# Mutational analysis of an antibody Fv modelled against a DUF3263 protein

The target was a DUF3263 domain-containing protein from Actinomycetes, and the sequence used may represent a single domain. The site comprised a largely helical surface near the N terminus and its adjoining loops, where a small hydrophobic patch lay beside acidic and basic side chains. All structures and outcomes described here were predicted by computation, and none was measured in the laboratory.

Target sequence: MALSQLDLAVLAVERRTFRRRGEKEQAVRDELDLSATRYYQRLNALLDDPEALAADPVLVGRLRRLRDERTAGRDLDVGPAPRGQRDDRQDPPG

Starting Fv: VH: QVQLQQSGPELVKPGASVKISCKASGYTFTGFAMNWVKQRPGQGLEWIGRILLKYDLKNYSEKFKGKATLTADKSSSTAYMHLSSLTSVDSAVYFCARRPNRGGSGSPLYYWGQGTSVTVSS VL: DILLTQSPAILSVSPGERVSLSCRASQSVDKSLHWYQQRTNGSPRPLIKYTNQLASGIPSRFSGSGSGTDFTLNINSVESEDIADYFCQQGDDDVKTFGAGTKLELK

Folding the sequences together gives this model.
């Protein structure tokens, strides 16, 4: 099955380096119009898609390995990163 | 502050095309997707599609494929929607809209343009 | 596409009454259902996000509930400024879908 435009955007986000905690999730919300929950659900499904592997074998291979390490062991007790990074952007009423 | 300023009303004949603009200010234009929404008089809202400006990717509602084309000029921070082969069902108010700065990315469309009325009359 | 069905289409009420507006989804949207208000000649504005979270600046007389396929917007005591159209929207899919709306009017 061919990758959707949103699938390609997800892969593009995964190629980027994010420096600050929460920055990736903010970019996902802003740039892709997705919640973090939906993004990671989609990413997880995408990592099992042969078309994603074909599109970027190095990236997808690396991400599969990281997922496997997380489910297999020690890194599982890193709960959700604190979302408490400062967000000084505002949405005024009206 | 975030503002979305749309082009003025259009009165056009059937079969014509129209291009609606949405000029964004008060934020980094490519940092957010831009959504487009149709509202016919006395009717509900219909999502037309969105352009992911950072990636130049477009996603359309199936109903609007072939009808609407989304583009942008990043240097002027302006999004465009081209509507082709207009008929009476295309008479509507069209909005551009963007998600809020805060909250989850499935949040409601928070910043809205003022709307552009398109009237298709013979 | 997920279809959202709103009822009633028109609701006439007196000031001070409690009202409930319904939105039903053709498939589960979990809690990803938002509500908008649109006054005459205005743009839509968010009221409730993610089923039950008040948007910024929205009075506490508004509340939302539901999950899955059945959702409700409540206005505890209607005020004249609440006369508007109300729309639900599912938010987390690639394709966004709106309901046809409920028109709230005063008797």
């Amino acid at each position: 099955m061919a990758l959707s435009q949103l699938d390609l955007a997800v892969l593009a986000v995964e190629r980027r380096t994010f420096r600050r905690r929460g920055e990736k999730e903010q970019a996902v919300r802003d740039e892709l119009d997705l919640s973090a929950t939906r993004y990671y659900q989609r990413l997880n499904a995408l990592l099992d898609d042969p078309e994603a592997l074909a599109a970027d074998p190095v990236l997808v291979g690396r991400l599969r390995r990281l997922r496997d390490e997380r489910t297999a062991g020690r890194d599982l007790d890193v709960g959700p990163a604190p979302r408490g990074q400062r967000d000084d952007r505002q949405d005024p009423p009206g | 502050q975030v503002q979305l300023q749309q082009s003025g009303p259009e009165l056009v004949k059937p079969g014509a095309s129209v291009k609606i603009s949405c000029k964004a200010s008060g934020y980094t234009f490519t940092g957010f997707a831009m959504n487009w929404v149709k509202q016919r008089p006395g009717q509900g809202l219909e999502w037309i599609g969105r352009i992911l400006l950072k990636y130049d990717l477009k996603n359309y509602s199936e109903k609007f494929k072939g009808k609407a084309t989304l583009t942008a000029d990043k240097s002027s921070s302006t999004a465009y929607m081209h509507l082709s082969s207009l008929t009476s069902v295309d008479s509507a108010v069209y909005f551009c809209a963007r998600r809020p700065n805060r909250g989850g990315s499935g949040s409601p469309l928070y910043y809205w343009g003022q709307g552009t009325s398109v009237t298709v009359s013979s | 596409d997920i279809l959202l069905t709103q009822s009633p289409a028109i609701l006439s009420v007196s000031p001070g009454e409690r009202v409930s507006l319904s939105c039903r989804a053709s498939q589960s949207v979990d809690k990803s259902l938002h509500w908008y208000q649109q006054r005459t000649n205005g743009s839509p504005r968010p009221l409730i996000k993610y089923t039950n979270q008040l948007a910024s600046g929205i009075p506490s007389r508004f509340s939302g509930s539901g999950s899955g396929t059945d959702f409700t917007l409540n206005i505890n005591s209607v005020e004249s400024e609440d006369i508007a159209d109300y729309f639900c929207q599912q938010g987390d899919d690639d394709v966004k879908t709106f309901g046809a709306g409920t028109k709230l009017e005063l008797k």

Residues were numbered sequentially along each chain, without an antibody numbering scheme. Binder residues carry the prefix VH or VL, and unprefixed residues belong to the target.

In the starting model, CDR-H2 covered the hydrophobic patch of Ala9, Ala12, Val13 and Leu32, while CDR-H1 met Asp30. VH Arg50 and VL Lys96 formed salt bridges with Asp33, and aspartates in CDR-L3 paired with Arg38 and Arg42. CDR-H3 touched both Arg29 and the C-terminal tail, between Asp87 and Pro92. Each trial was built on and compared with the working design, meaning the best design up to that point.

## Trial 1. VH Y110W/VL S56A

VH Y110W/VL S56A left computed binding essentially unchanged. VH Tyr110, in CDR-H3, had rested against Asp91 and hydrogen-bonded to the backbone of Asp91 and Pro92. Tryptophan kept the packing but lost those bonds. In CDR-L2, VL Ser56 had only grazed the tail, and the alanine lay against Pro93. These small exchanges may have cancelled out or mattered little, and neither mutation was kept.

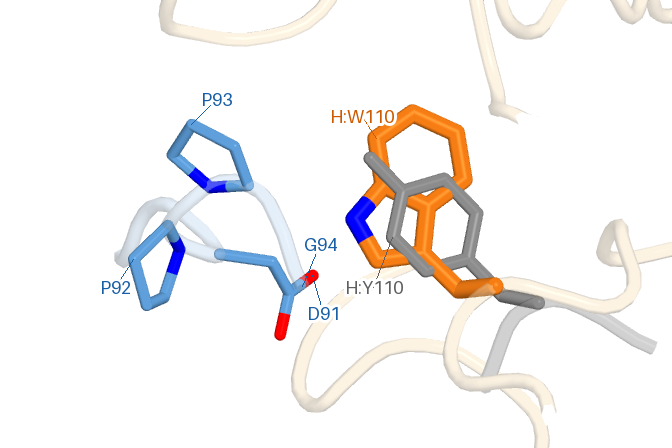
VH Y110W is shown with target Asp91, Pro92, Pro93 and Gly94, with the old side chain in gray, the new one in orange and target residues in blue. Here and below, any dashes link polar atoms that lie close in one sampled model; the text goes by what most predictions agree on, which may be fewer bonds.

## Trial 2. VH A33D/G106H

VH A33D/G106H produced a large predicted loss, and the variant could not be placed reliably on the target. VH Ala33, in CDR-H1, had shared a main-chain hydrogen bond with Asp30, while VH Gly106, in CDR-H3, had brushed Ser35. An aspartate so near the acidic Asp30, Glu31 and Asp33 may have been repelled, and histidine may have restricted the loop. The two effects could not be separated, and both mutations were dropped.

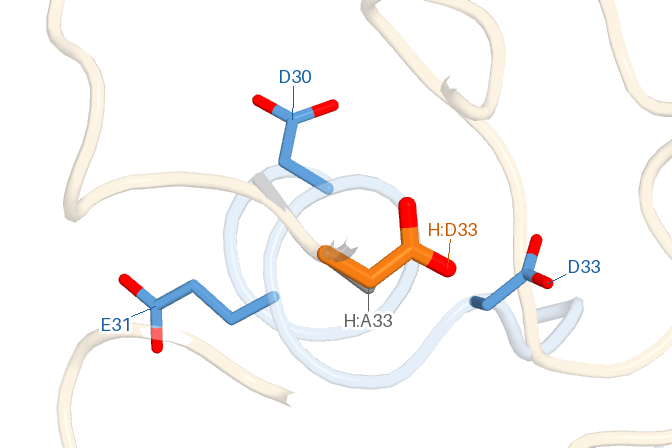
VH A33D is shown near target Asp30, Glu31 and Asp33, with the variant superposed on the earlier design's pose.

## Trial 3. VH L57V

With VH L57V, computed binding went up. The leucine, in CDR-H2, had touched Gln5 and Ala9 on the first helix, whereas valine touched only Gln5. The contacts therefore did not explain the gain, although a compact nonpolar side chain may have fitted the edge of the patch more easily. This variant became the working design.

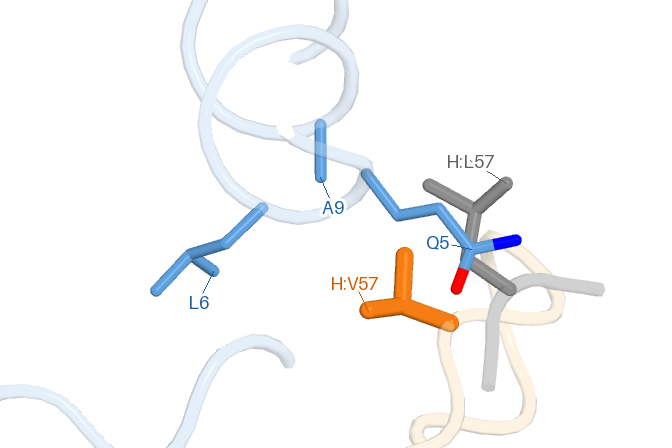
VH L57V is shown with target Gln5, Leu6 and Ala9.

## Trial 4. VL D92E

VL D92E made no appreciable difference to predicted binding. The CDR-L3 aspartate had formed a salt bridge with Arg38, which gave way to a hydrogen bond from the glutamate's backbone. Neighbouring VL Asp93 also lost its packing and salt bridge with Arg38. Keeping the negative charge may have softened these losses, but the aspartate was retained.

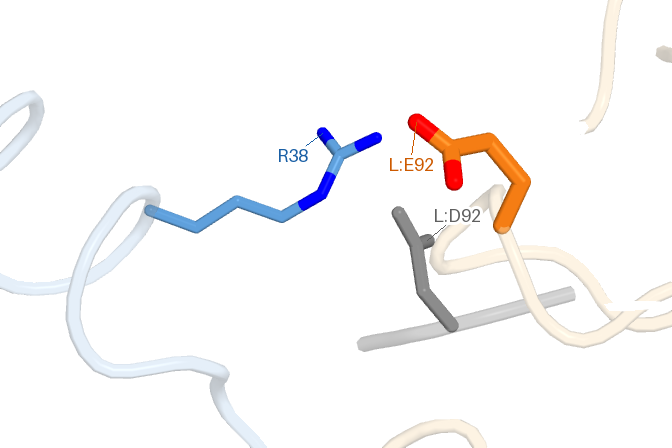
VL D92E is shown with target Arg38, with the old binder superposed on the new pose.

## Trial 5. VH Y55R/VL D92Y

A large predicted loss followed VH Y55R/VL D92Y, with no dependable pose for the complex. VH Tyr55 had covered Ala9, Ala12, Val13 and Leu32 and hydrogen-bonded to Arg16. Arginine would bring a positive charge to this nonpolar patch and close to Arg16, while tyrosine at VL 92 could not maintain the salt bridge to Arg38. Either could have contributed, and the pair was discarded.

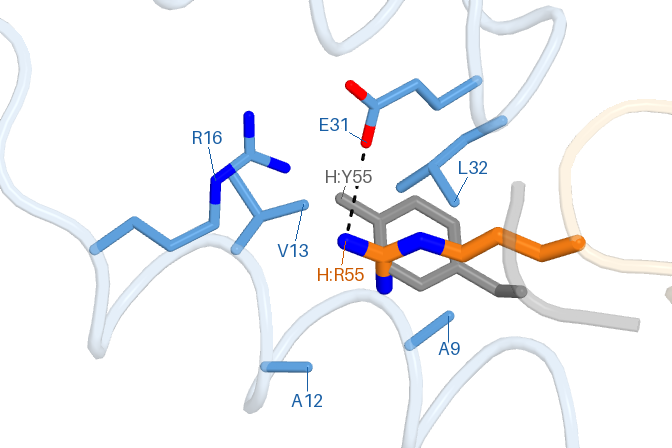
VH Y55R is shown with target Ala9, Ala12, Val13, Arg16, Glu31 and Leu32.

## Trial 6. VH Y55L

Computed binding went down sharply with VH Y55L, and again no reliable pose emerged. Leucine preserved hydrophobic character but lacked both the broad ring that had spanned the patch and the hydroxyl available to Arg16. Together with the preceding trial, this suggested that the site needed tyrosine's combination of flat surface and polar tip. VH Tyr55 stayed in place.

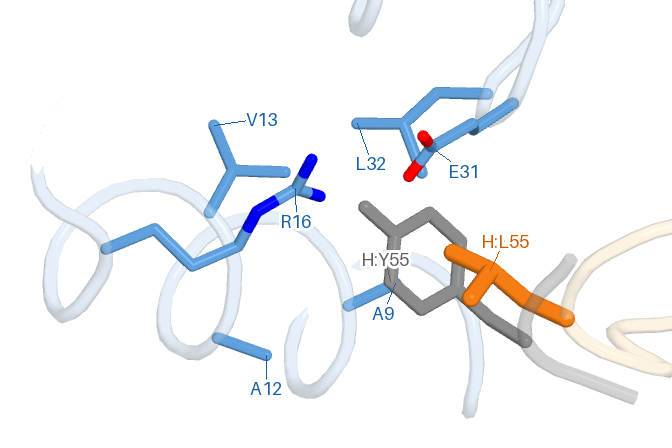
VH Y55L is shown with target Ala9, Ala12, Val13, Arg16, Glu31 and Leu32.

## Trial 7. VH G103W

VH G103W was neutral for predicted binding. The CDR-H3 glycine had made a backbone hydrogen bond to Arg29. In a shifted pose, tryptophan lay against Gln26 and bonded to it through its backbone instead. VL Tyr50 reached Asp87, while VH Asn101 released Arg89 and Gln90. The loop apparently accommodated the bulk by trading contacts, and the mutation was not carried forward.

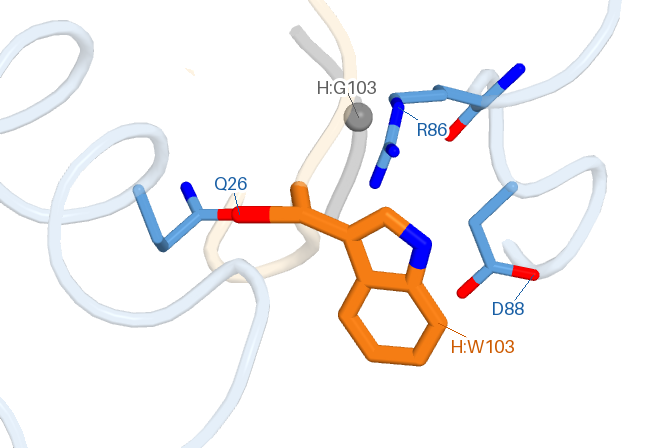
VH G103W is shown with target Gln26, Arg86 and Asp88, with the old binder superposed on the new pose.

## Trial 8. VH Y110H

After VH Y110H, computed binding stayed about level. In the working design, the tyrosine touched Asp91 and hydrogen-bonded to the backbone of Pro92 and Gly94. Histidine kept the Asp91 and Pro92 contacts and added packing with Pro93, while VH Asn101 lost hydrogen bonds to Arg89 and Gln90. As in trial 1, tail contacts changed with little consequence, suggesting that their details mattered little. The tyrosine was retained.

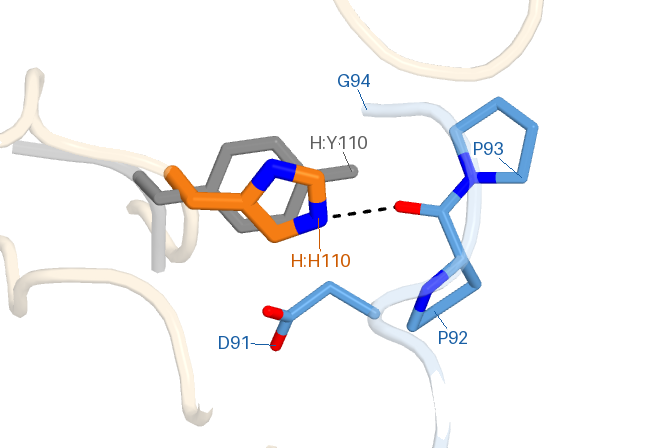
VH Y110H is shown with target Asp91, Pro92, Pro93 and Gly94.

## Trial 9. VH N101R/R102Q

VH N101R/R102Q gave a predicted gain. Both CDR-H3 residues had engaged the tail, between Asp87 and Asp91. The pose now shifted, placing VH Arg101 against Gln26 and VH Gln102 against Gln26 and Arg29, with hydrogen bonds from its backbone to Gln26 and Asp30. Arg29 also gained a backbone hydrogen bond from VL Asp92 and a salt bridge with VL Asp93.

In exchange, VH Arg99 lost its salt bridge to Asp30, VH Gly103 its bond to Arg29, and VH Tyr110 its contact with Asp91. A helix plausibly offered a firmer surface than a tail rich in charged residues and proline. Neither mutation was tested alone, and both entered the working design.

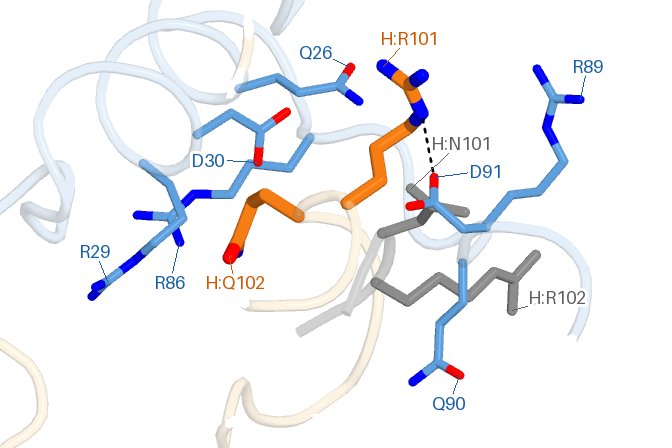
VH N101R/R102Q is shown with target Gln26, Arg29, Asp30, Arg86, Arg89, Gln90 and Asp91.

## Trial 10. VL D94T

VL D94T caused a large predicted loss. The CDR-L3 aspartate had made only marginal contact with Arg38, and threonine made no lasting contact. As the pose moved, VH Ala33 and VH Gln102 lost their hydrogen bonds to Asp30, although VH Arg99 bonded to the Arg29 backbone and VH Ser105 met Leu34. The weak original contact did not account for so large an effect, but the negative charge may have helped orient the loop toward Arg38. The aspartate was kept.

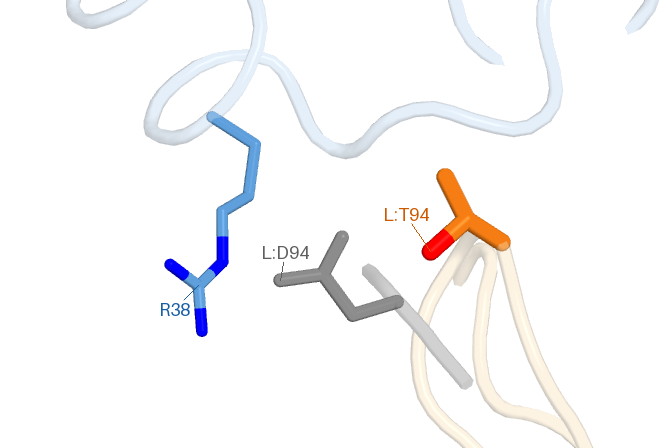
VL D94T is shown with target Arg38.

## Trial 11. VH Q102Y/G104D

Computed binding went up with VH Q102Y/G104D, accompanied by a shift in pose. Like the glutamine, VH Tyr102 lay against Gln26 and Arg29 and made a backbone hydrogen bond to Asp30. It lost the bond to Gln26 but extended its packing to Glu25. Position 104 had no persistent target contact as either glycine or aspartate. The ring may have covered the helix more fully, or the aspartate may have altered the loop's shape or charge. Both mutations were carried forward, with their contributions unresolved.

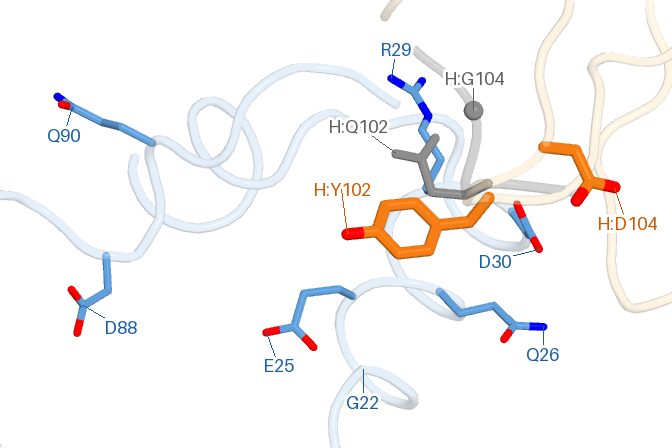
VH Q102Y/G104D is shown with target Gly22, Glu25, Gln26, Arg29, Asp30, Asp88 and Gln90.

## Trial 12. VH V57Q

VH V57Q led to a predicted loss. Valine had by now settled against Gln5 and Leu6, whereas glutamine touched Gln5 and Leu8 in a displaced pose. A few VH contacts appeared, including a backbone hydrogen bond from VH Lys58 to Gln5, but VL Asp92 and VL Asp93 lost their bonds to Arg29. Since valine had fared better than both leucine and glutamine, a short nonpolar side chain seemed to suit this position, and it was retained.

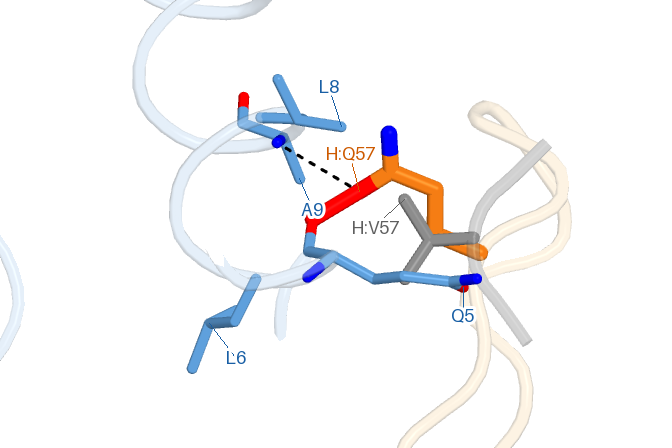
VH V57Q is shown with target Gln5, Leu6, Leu8 and Ala9.

## Trial 13. VH G106S

With VH G106S, computed binding went down steeply. Neither glycine nor serine made a sustained target contact, yet the pose changed and VH Tyr102 left Glu25 and Gln26. New contacts from VH Arg99, VH Arg101 and VH Asp104 evidently did not compensate. Glycine can adopt backbone angles unfavorable to other residues, so it may have allowed CDR-H3 to present the tyrosine to the helix. The mutation was rejected.

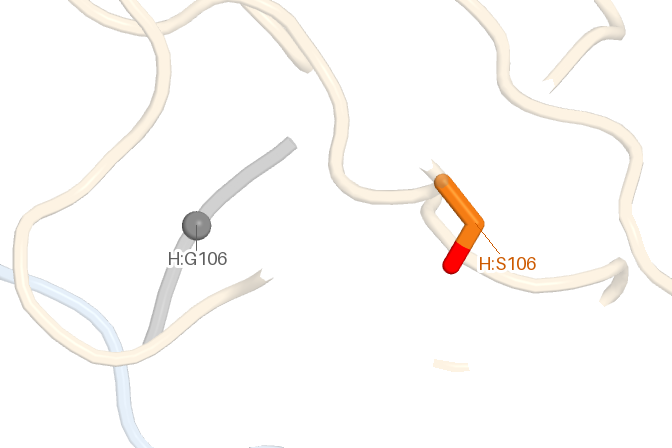
VH G106S is shown with the old binder superposed on the new pose and no target residue near enough to be drawn.

## Trial 14. VL D92F/K96R

The outcome of VL D92F/K96R was a large predicted loss. VL Arg96 preserved the lysine's salt bridge with Asp33, but the backbone hydrogen bond at VL 92 moved from Arg29 to Arg38. In the altered pose, VL Asp93 lost its salt bridge to Arg29, and VH Tyr102 lost contacts with Glu25 and Asp30. Replacing an acid with a ring near two target arginines was a plausible cause, although the bulkier VL Arg96 could also have contributed. Neither mutation was kept.

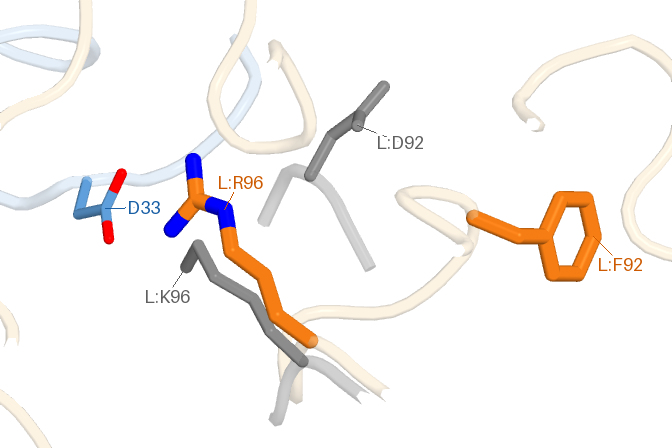
VL D92F/K96R is shown with target Asp33, with the old binder superposed on the new pose.

## Trial 15. VH G106S/VL K31S

Computed binding went down markedly for VH G106S/VL K31S. Neither position, the latter in CDR-L1, held a stable target contact before or after mutation. The pose shifted, and VH Phe32 and VH Ala33 both lost Asp30, while new contacts included a salt bridge from VH Arg98 to Asp91. VH G106S had already caused a large predicted loss alone, so it could account for this result, and VL K31S did not rescue it. The working design was unchanged.

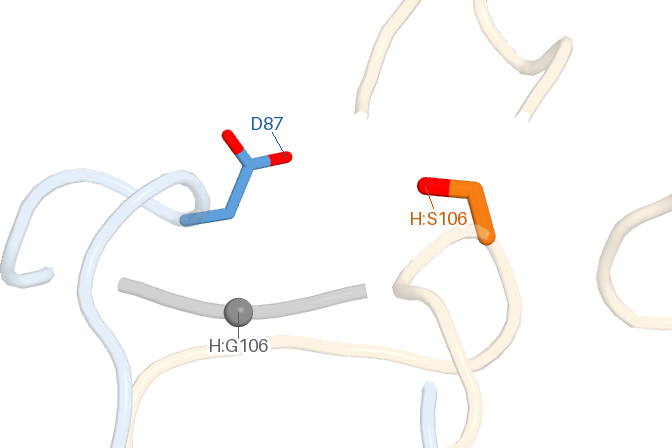
VH G106S is shown with target Asp87, with the old binder superposed on the new pose.

## Trial 16. VH R99N

VH R99N resulted in a predicted loss. The CDR-H3 arginine had lain against Arg29, despite their like charges, and formed a salt bridge with Asp33. The shorter, neutral asparagine only skimmed Asp33. The pose moved, breaking the hydrogen bonds from VH Ala33 to Asp30 and from VL Asp92 to Arg29, while VL Lys49 paired with Asp91. The salt bridge and packing apparently outweighed any repulsion from Arg29, and the arginine was retained.

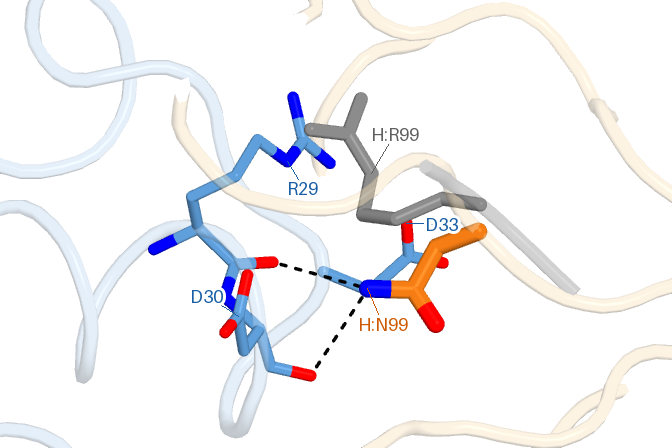
VH R99N is shown with target Arg29, Asp30 and Asp33.

## Final design and preferences of the site

The best design overall came from trial 11. It differed from the starting Fv by VH L57V/N101R/R102Y/G104D, showed a large predicted gain over it, and had a confidently modelled interface.

Final Fv: VH: QVQLQQSGPELVKPGASVKISCKASGYTFTGFAMNWVKQRPGQGLEWIGRILLKYDVKNYSEKFKGKATLTADKSSSTAYMHLSSLTSVDSAVYFCARRPRYGDSGSPLYYWGQGTSVTVSS VL: DILLTQSPAILSVSPGERVSLSCRASQSVDKSLHWYQQRTNGSPRPLIKYTNQLASGIPSRFSGSGSGTDFTLNINSVESEDIADYFCQQGDDDVKTFGAGTKLELK

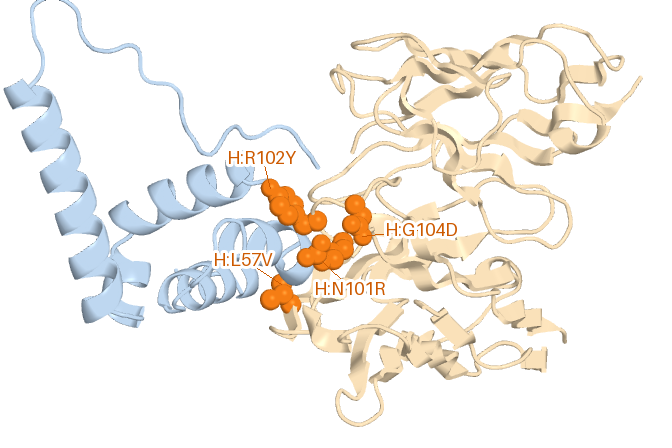
The final complex is shown with the target in pale blue, the binder in pale orange and the side chains that differ from the start as orange spheres.

The predictions favored a binder centred on the helices and adjoining loops, since the final interface no longer relied on the tail. The hydrophobic patch was best served by tyrosine at VH 55, which also hydrogen-bonded to Arg16 and Glu31, with a compact valine at VH 57 beside Gln5 and Leu6. Tyrosine at VH 102 covered Glu25, Gln26 and Arg29, although it was tested only alongside VH Asp104. VH Phe32 and the backbone of VH Ala33 held Asp30.

The models also favored complementary charges. VH Arg50, VH Arg99 and VL Lys96 surrounded Asp33, while the acidic run of VL Asp92, Asp93 and Asp94 faced Arg29 and Arg38. Changes to avoid, on these predictions, were replacing VH Tyr55, placing a longer polar side chain at VH 57, neutralizing VH Arg99 or VL Asp94, and substituting VH Gly106, which mattered even without a steady target contact. An acid at VH 33 and an aromatic residue at VL 92 were also suspect, though each was tested only in combination with another mutation.